# Designing a nanobody against structural protein P5

The target is structural protein P5 from Comamonadaceae, possibly just one domain of it.

Target sequence: MAADQSSDPRFVVFEAPVWGLRALAKVLLSYSRKYGLRTPEAIVGRWAPPTENDTGAYARQVAKALAVGVGDVVDLENAGTLAVLVAAIVSHENGEQPYSSALIAQAVALALE

Starting nanobody, numbered sequentially along the chain: QVQLQESGGGLVQAGGSLRLSCAASGRTFSDYSIGWFRQAPGKEREFVTAIGRDDGITNYADSVKGRFTISRDNAKNTAYLQMNSLKPEDTAVYYCAGTRSLLWFRISSYAYWGQGTQVTVSS

Backbone model:
Amino acid sequence: MAADQSSDPRFVVFEAPVWGLRALAKVLLSYSRKYGLRTPEAIVGRWAPPTENDTGAYARQVAKALAVGVGDVVDLENAGTLAVLVAAIVSHENGEQPYSSALIAQAVALALE
Amino acid sequence: QVQLQESGGGLVQAGGSLRLSCAASGRTFSDYSIGWFRQAPGKEREFVTAIGRDDGITNYADSVKGRFTISRDNAKNTAYLQMNSLKPEDTAVYYCAGTRSLLWFRISSYAYWGQGTQVTVSS
Repeated sequence: MAADQSSDPRFVVFEAPVWGLRALAKVLLSYSRKYGLRTPEAIVGRWAPPTENDTGAYARQVAKALAVGVGDVVDLENAGTLAVLVAAIVSHENGEQPYSSALIAQAVALALE
Repeated sequence: QVQLQESGGGLVQAGGSLRLSCAASGRTFSDYSIGWFRQAPGKEREFVTAIGRDDGITNYADSVKGRFTISRDNAKNTAYLQMNSLKPEDTAVYYCAGTRSLLWFRISSYAYWGQGTQVTVSS
């Protein structure tokens, strides 16, 4: 865990993780609410199109984290589900997970208010 | 690839307003999320606000919420930062930056940077 980074006030300002994670959560909620994108494959396909991505592998990683199939509908209004989805996206895009589950849960709660 | 150029900086009294523009050259502006960052003398560059390429979802640093507004006009390849109720601590060089990353809220995601425009807020 990048604990030293999370305790540095300057790093928090640069990375601003809670409100950035909230913004990501809000995009995912918008996908569900406005466009009906509610399966791992639909969500990932909108966000990471296949040109230079292995969109299938990405969708499978997300589905595995959610314990569902890539075509299974998930409830993005569920805080636990949304938190897992946010965490999986960060892990995939970063190649590591620098944010605690508590921080992600906090950001998700703020996005759902 | 995109090239970005800020404008609209200047000297303003506390409580005043400025609008910064971030003009892009390039054919893919609509594919980029746009962020504004600032750097005061002797300090690290910090996140101010960003607007996503999809849906116009925005993210603001706590220090500017309610005072600053980001927007974009894809037809004009331009993003804007409306800064109201300016304070002396807002004094900095302001940079616009672009990214295609899904993590557009992180400074490390931004690959394309403007040259910066100075904003000075006098007390």

All the structures and binding changes described here come from computation, not from measurement.

## The CDR3 loop and a CDR1 position

Does the binder need the ring of Phe105, which rests against target Gly20? Removing it with F105G gives a mutant that scores below the starting design and cannot be placed on the target with confidence. A glycine in a target helix leaves room for a large side chain from its partner, and F105G probably leaves that space empty.

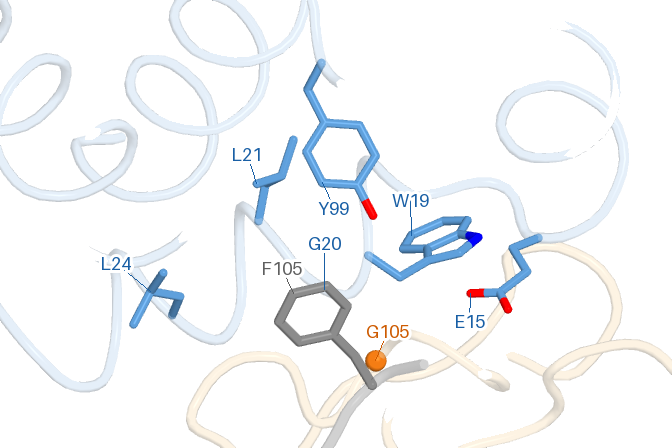
F105G near target Gly20, Leu21 and Tyr99, with the old side chain gray, the new one orange and target residues blue. Only one of the repeated predictions is pictured each time, with dashes for its possible hydrogen bonds; some don't hold up in repeat predictions, and the text doesn't count them.

What happens when binder Ser108, which has no consistent contact with the target, becomes lysine? S108K is predicted to be beneficial, and this mutant becomes the working design. The lysine finds no stable partner in this model either, although binder Asp55 gains a salt bridge to target Lys34. The local contacts do not explain the gain.

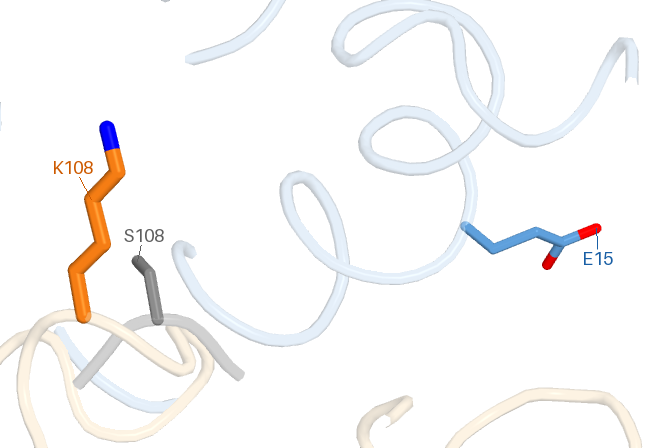
S108K, shown with target Glu15.

How does the binder respond to S33N and W104F together? Ser33 in CDR1 makes no lasting contact, while Trp104 lies against target Ala23. The mutant is superior by the score, so both mutations are kept. Asn33 stays out of contact, but Phe104 reaches target Val27 as well as Ala23. Elsewhere, binder Asp55 settles against target Ser30, and binder Arg53 leaves target Trp47. The smaller ring may suit this nonpolar helix face, though either mutation could be responsible.

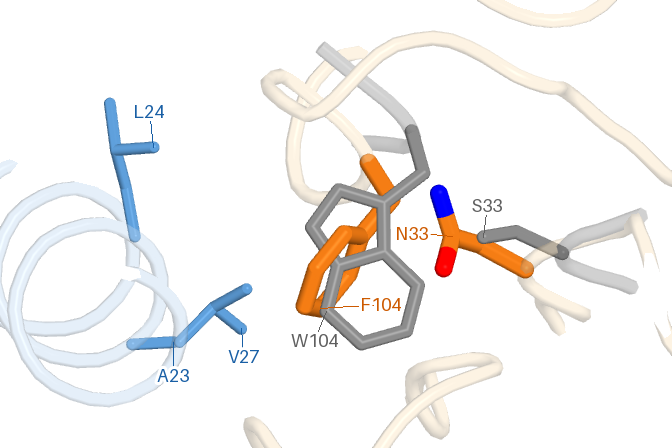
W104F and S33N, with target Ala23, Leu24 and Val27.

## CDR2 alongside CDR3

What about pairing D55G with S101F? Binder Asp55 hydrogen-bonds to target Ser30 and forms the salt bridge to Lys34, whereas binder Ser101 only grazes target Glu93. This mutant scores far below the working design. The binder shifts, Gly55 holds on to nothing, and Phe101 meets Glu93, as do new backbone hydrogen bonds from binder residues 102 and 103. Losing the aspartate's polar anchor is a plausible cause, but the added ring may also displace the loop.

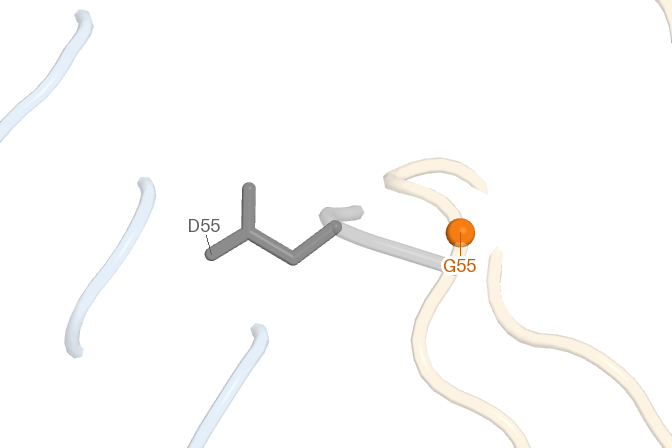
D55G, with the old binder superimposed on the new pose and no target residue near enough to draw.

How does the combination of D54K and F105Q fare? Binder Asp54 hydrogen-bonds to target Tyr31, touches Tyr35 and pairs with Arg46. In the working design, binder Phe105 covers target Gly20, Leu21 and Tyr99. The combination is predicted to be strongly deleterious, and no reliable binding arrangement emerges. Either change could do harm: lysine would bring positive charge toward the target's arginine, and glutamine would put a polar amide on a largely nonpolar patch.

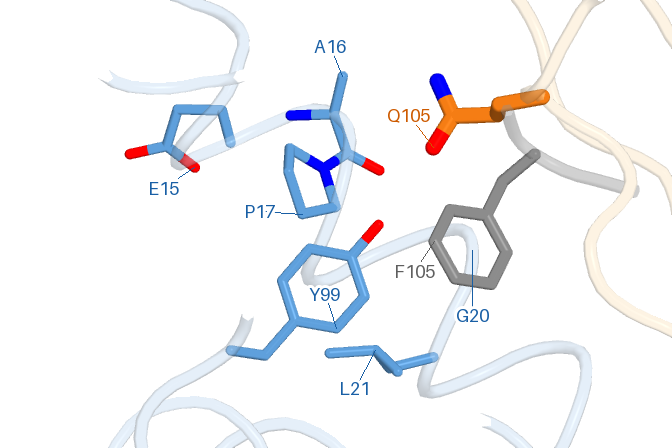
F105Q, with target Gly20, Leu21 and Tyr99 among the surrounding residues.

What do R53Y and L103P do? Binder Arg53 sits close to the like-charged target Arg46, and binder Leu103 nestles against target Val90 and Glu93. By the score the mutant is far inferior, and its position on the target is uncertain. Any relief from charge repulsion appears to be outweighed. Proline would give up leucine's reach and constrain the CDR3 backbone, although the tyrosine cannot be ruled out as a cause.

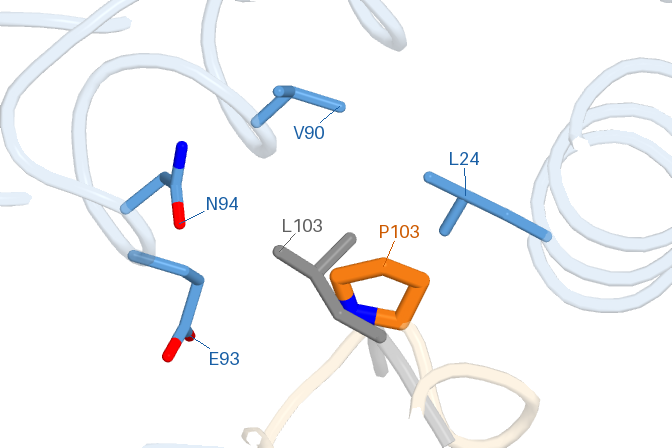
L103P, superimposed on the earlier design's pose, with target Leu24, Val90, Glu93 and Asn94.

What if two neighbors change at once, through L103D and F104Y? The binder's leucine contacts target Val90 and Glu93, and its phenylalanine contacts target Ala23 and Val27. The mutant lands far below the working design in score. In a shifted pose, Asp103 hydrogen-bonds to target Asn94 and Tyr104 lies against target Val27 and Trp47, while binder Leu102 loses target Leu24. A carboxylate probably fits poorly between a valine and a glutamate, though the tyrosine's hydroxyl may contribute too.

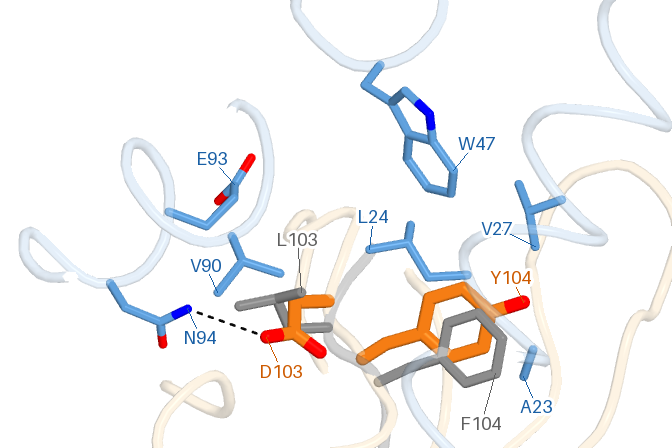
L103D and F104Y, with target Ala23, Val27, Trp47, Val90, Glu93 and Asn94.

Where do I57T and I107L lead? Binder Ile57 spans target Ala23, Lys26 and Val27, while binder Ile107 has no regular partner on the target. The pair is predicted to be deleterious. Thr57 keeps Ala23 and Val27 but loses Lys26, Leu107 remains unengaged, and binder Asn59 picks up target Trp19. The shorter, more polar threonine may cover the helix less well, although an effect of Leu107 on loop shape is also possible.

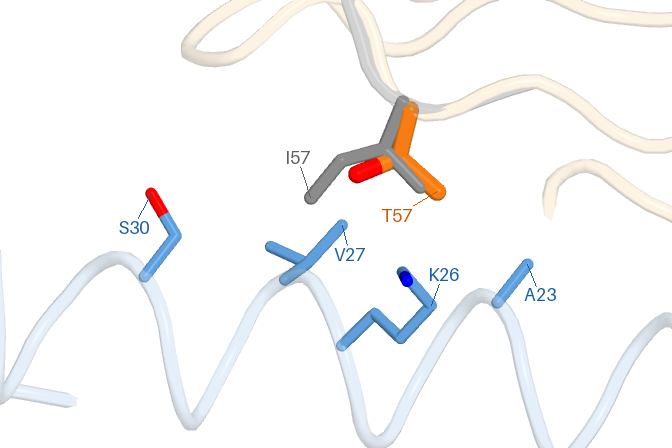
I57T beside target Ala23, Lys26, Val27 and Ser30.

## Around the target's Gly20–Val27 helix face

What comes of F105W with R106L? Binder Phe105 occupies the target patch of Gly20, Leu21 and Tyr99, and binder Arg106 hydrogen-bonds to target Asn94. The mutant scores above the working design and replaces it. Trp105 keeps the phenylalanine's contacts, extends to target Leu24 and hydrogen-bonds to Tyr99, while Leu106 only brushes Asn94 and Tyr99. Binder Asn59 and Asp62 also engage target Trp19, though binder Leu102 loses target Ile89. A larger ring with a hydrogen-bond donor plausibly fills the patch better, consistent with the glycine and glutamine results, but its effect is not separated from that of R106L.

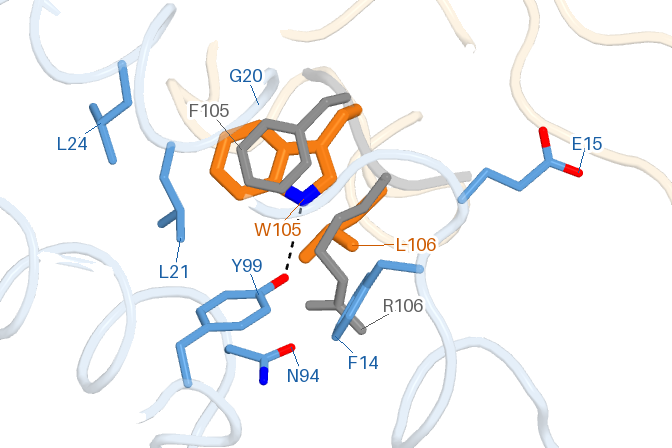
F105W and R106L, with target Gly20, Leu21, Leu24, Asn94 and Tyr99.

Does it matter if binder Gly52, which makes no persistent contact, gains a small side chain? The prediction for G52S is beneficial, and the serine joins the working design. It makes only glancing contact with target Val27, hardly enough to explain the result. Serine may help by making the CDR2 backbone less flexible.

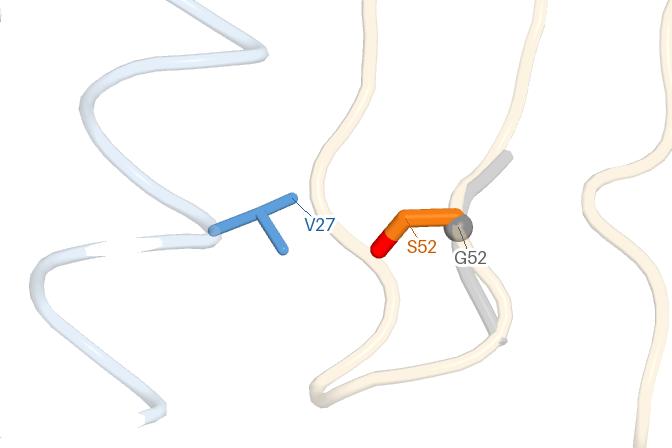
G52S beside target Val27.

Must binder position 104 be aromatic? F104I replaces the ring lying across target Ala23 and Val27, and is predicted to be neutral, so phenylalanine stays. Ile104 just skims Ala23, but binder Asp54 and Leu102 now contact Val27, which may compensate. The salt bridge from binder Arg100 to target Glu52 disappears with no evident net cost.

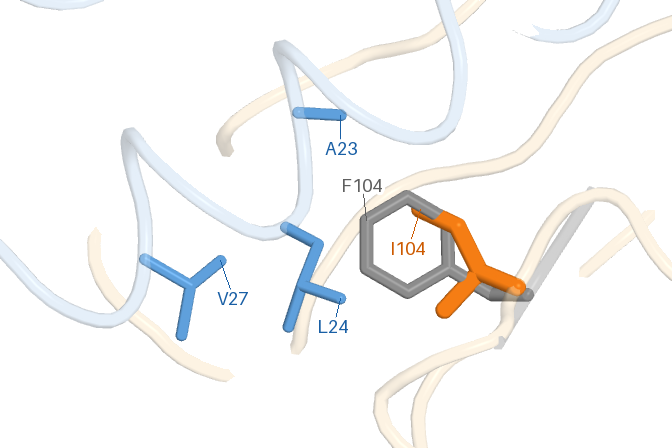
F104I, with target Ala23, Leu24 and Val27.

## The target's Val90–Asn94 stretch and the CDR2 contacts

How does a ring do at binder position 103? L103F changes only the leucine, which now touches target Val90, Glu93 and Asn94. The mutant is far inferior by the score. Phe103 reaches target Leu24 and Ile89 as well as Val90 and Glu93, but binder Trp105 loses both its packing and its hydrogen bond with target Tyr99, and the Arg100 salt bridge goes too. The ring probably wedges in at its neighbors' expense, suggesting that this site selects for shape as well as hydrophobicity.

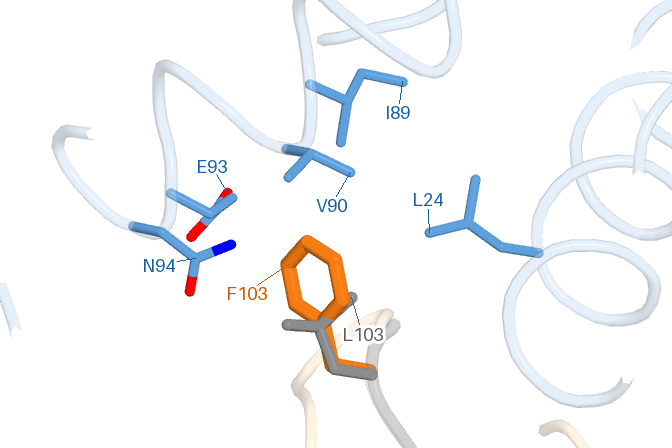
L103F, with the old binder superimposed on the new pose, near target Leu24, Ile89, Val90, Glu93 and Asn94.

What is the effect of D54G with L106W? Binder Asp54 bonds to target Tyr31 and Arg46, while binder Leu106 is at the fringe of target Asn94 and Tyr99. Together the mutations are predicted to be highly deleterious. Gly54 makes no dependable contact, and Trp106 lies against target Val12 and Asn94. Binder Leu103 loses touch with Asn94, and binder Lys108 loses a hydrogen bond to it. Removing the aspartate's charge pair is a likely cost, and the tryptophan may add another by crowding Asn94.

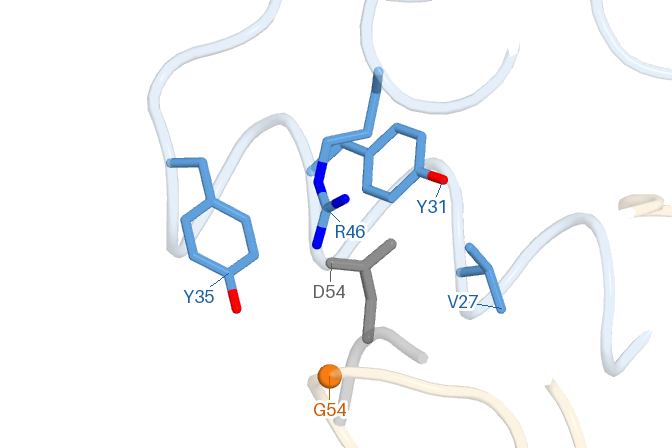
D54G, with target Val27, Tyr31, Tyr35 and Arg46.

And I57W with L103N? These replace the binder isoleucine on target Ala23, Lys26 and Val27 and the binder leucine on target Val90, Glu93 and Asn94. The score falls far below that of the working design. Trp57 hydrogen-bonds to target Ser30 and the backbone of Lys26, but leaves Ala23. Asn103 hydrogen-bonds to Asn94 but leaves Val90, and binder Trp105 no longer rests on target Tyr99. The new hydrogen bonds apparently cannot make up for the lost nonpolar fit, although the two mutations cannot be judged separately.

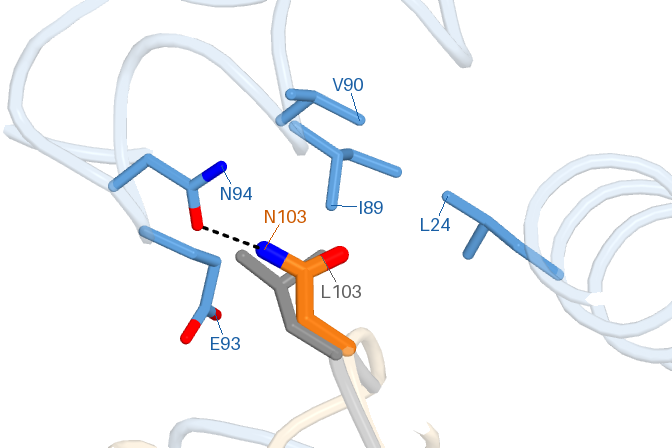
L103N, with target Val90, Glu93, Asn94 and nearby residues.

What if binder Lys108 becomes isoleucine? In the current working design, the lysine leans on target Asn94 and hydrogen-bonds to both its side chain and its backbone. K108I proves inferior by the score. Ile108 contacts target Arg10 instead, and binder Arg100 again parts from target Glu52. Isoleucine has no side-chain donor and serine has little reach, which may be why lysine scores above both.

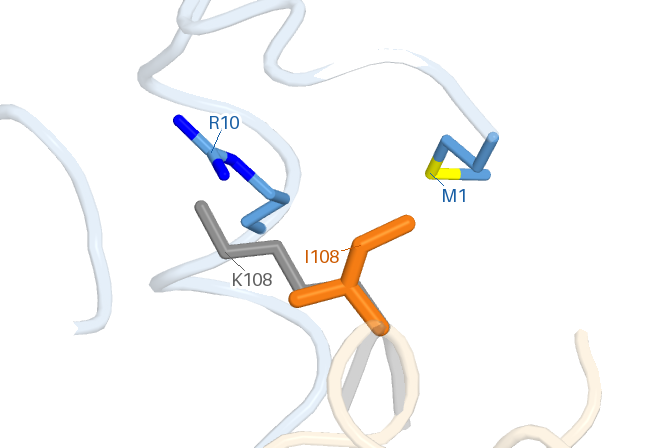
K108I, with the old binder superimposed on the new pose, near target Met1 and Arg10.

How do the conservative mutations D54N and L102V compare? Binder Asp54 holds target Tyr31 and Arg46, and binder Leu102 sits against target Leu24 and Trp47. The mutant scores below the working design. Val102 retains both partners and adds target Glu93, but Asn54 has only faint contact with target Tyr35 and Arg46, and the Arg100 salt bridge is absent. Loss of the negative charge at 54 is the likelier cause, in line with the lysine and glycine mutants, though each of these carried a second mutation.

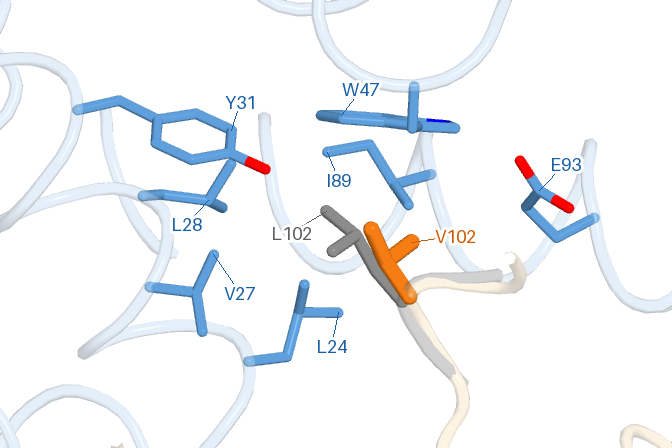
L102V, with target Leu24, Trp47, Glu93 and nearby residues.

## The whole interface

The best design combines S33N, G52S, W104F, F105W, R106L and S108K. It scores far above the starting nanobody, and its interface is predicted with confidence.

Final sequence: QVQLQESGGGLVQAGGSLRLSCAASGRTFSDYNIGWFRQAPGKEREFVTAISRDDGITNYADSVKGRFTISRDNAKNTAYLQMNSLKPEDTAVYYCAGTRSLLFWLIKSYAYWGQGTQVTVSS

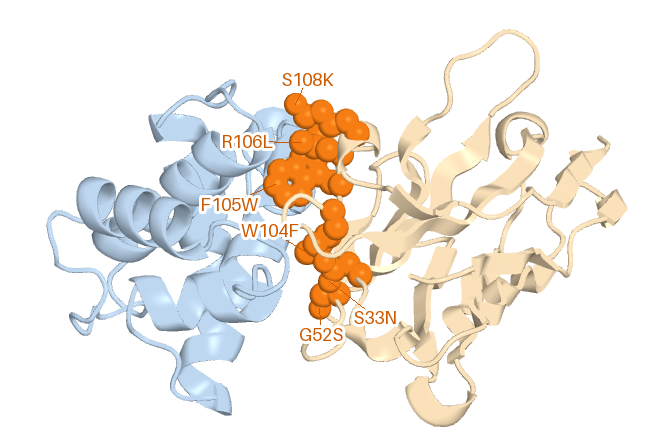
The final complex, with the target pale blue, the binder pale orange and side chains that differ from the start shown as orange spheres.

The predictions favor a nonpolar CDR3 core of well-matched sizes. Binder position 105 suits a large aromatic, with tryptophan covering target Gly20, Leu21 and Leu24 and bonding to Tyr99. Position 103 favors leucine against target Val90 and Glu93, as every mutant that replaced it scores far lower. Leu102 covers target Leu24 and Trp47, while position 104 accepts phenylalanine or isoleucine near target Ala23. In CDR2, the favored residues are isoleucine at 57, along the same helix, and serine at 52.

Around that core, the predictions favor specific polar partners: binder Asp54 for target Tyr31 and Arg46, Asp55 for target Ser30 and Lys34, and Lys108 for target Asn94. Binder Asn59 and Asp62 add contacts with target Trp19, though neither was mutated. The changes to avoid, judging partly from paired mutations, are removing either CDR2 aspartate, taking the ring from 105, and putting a bulky, polar or proline residue at 103.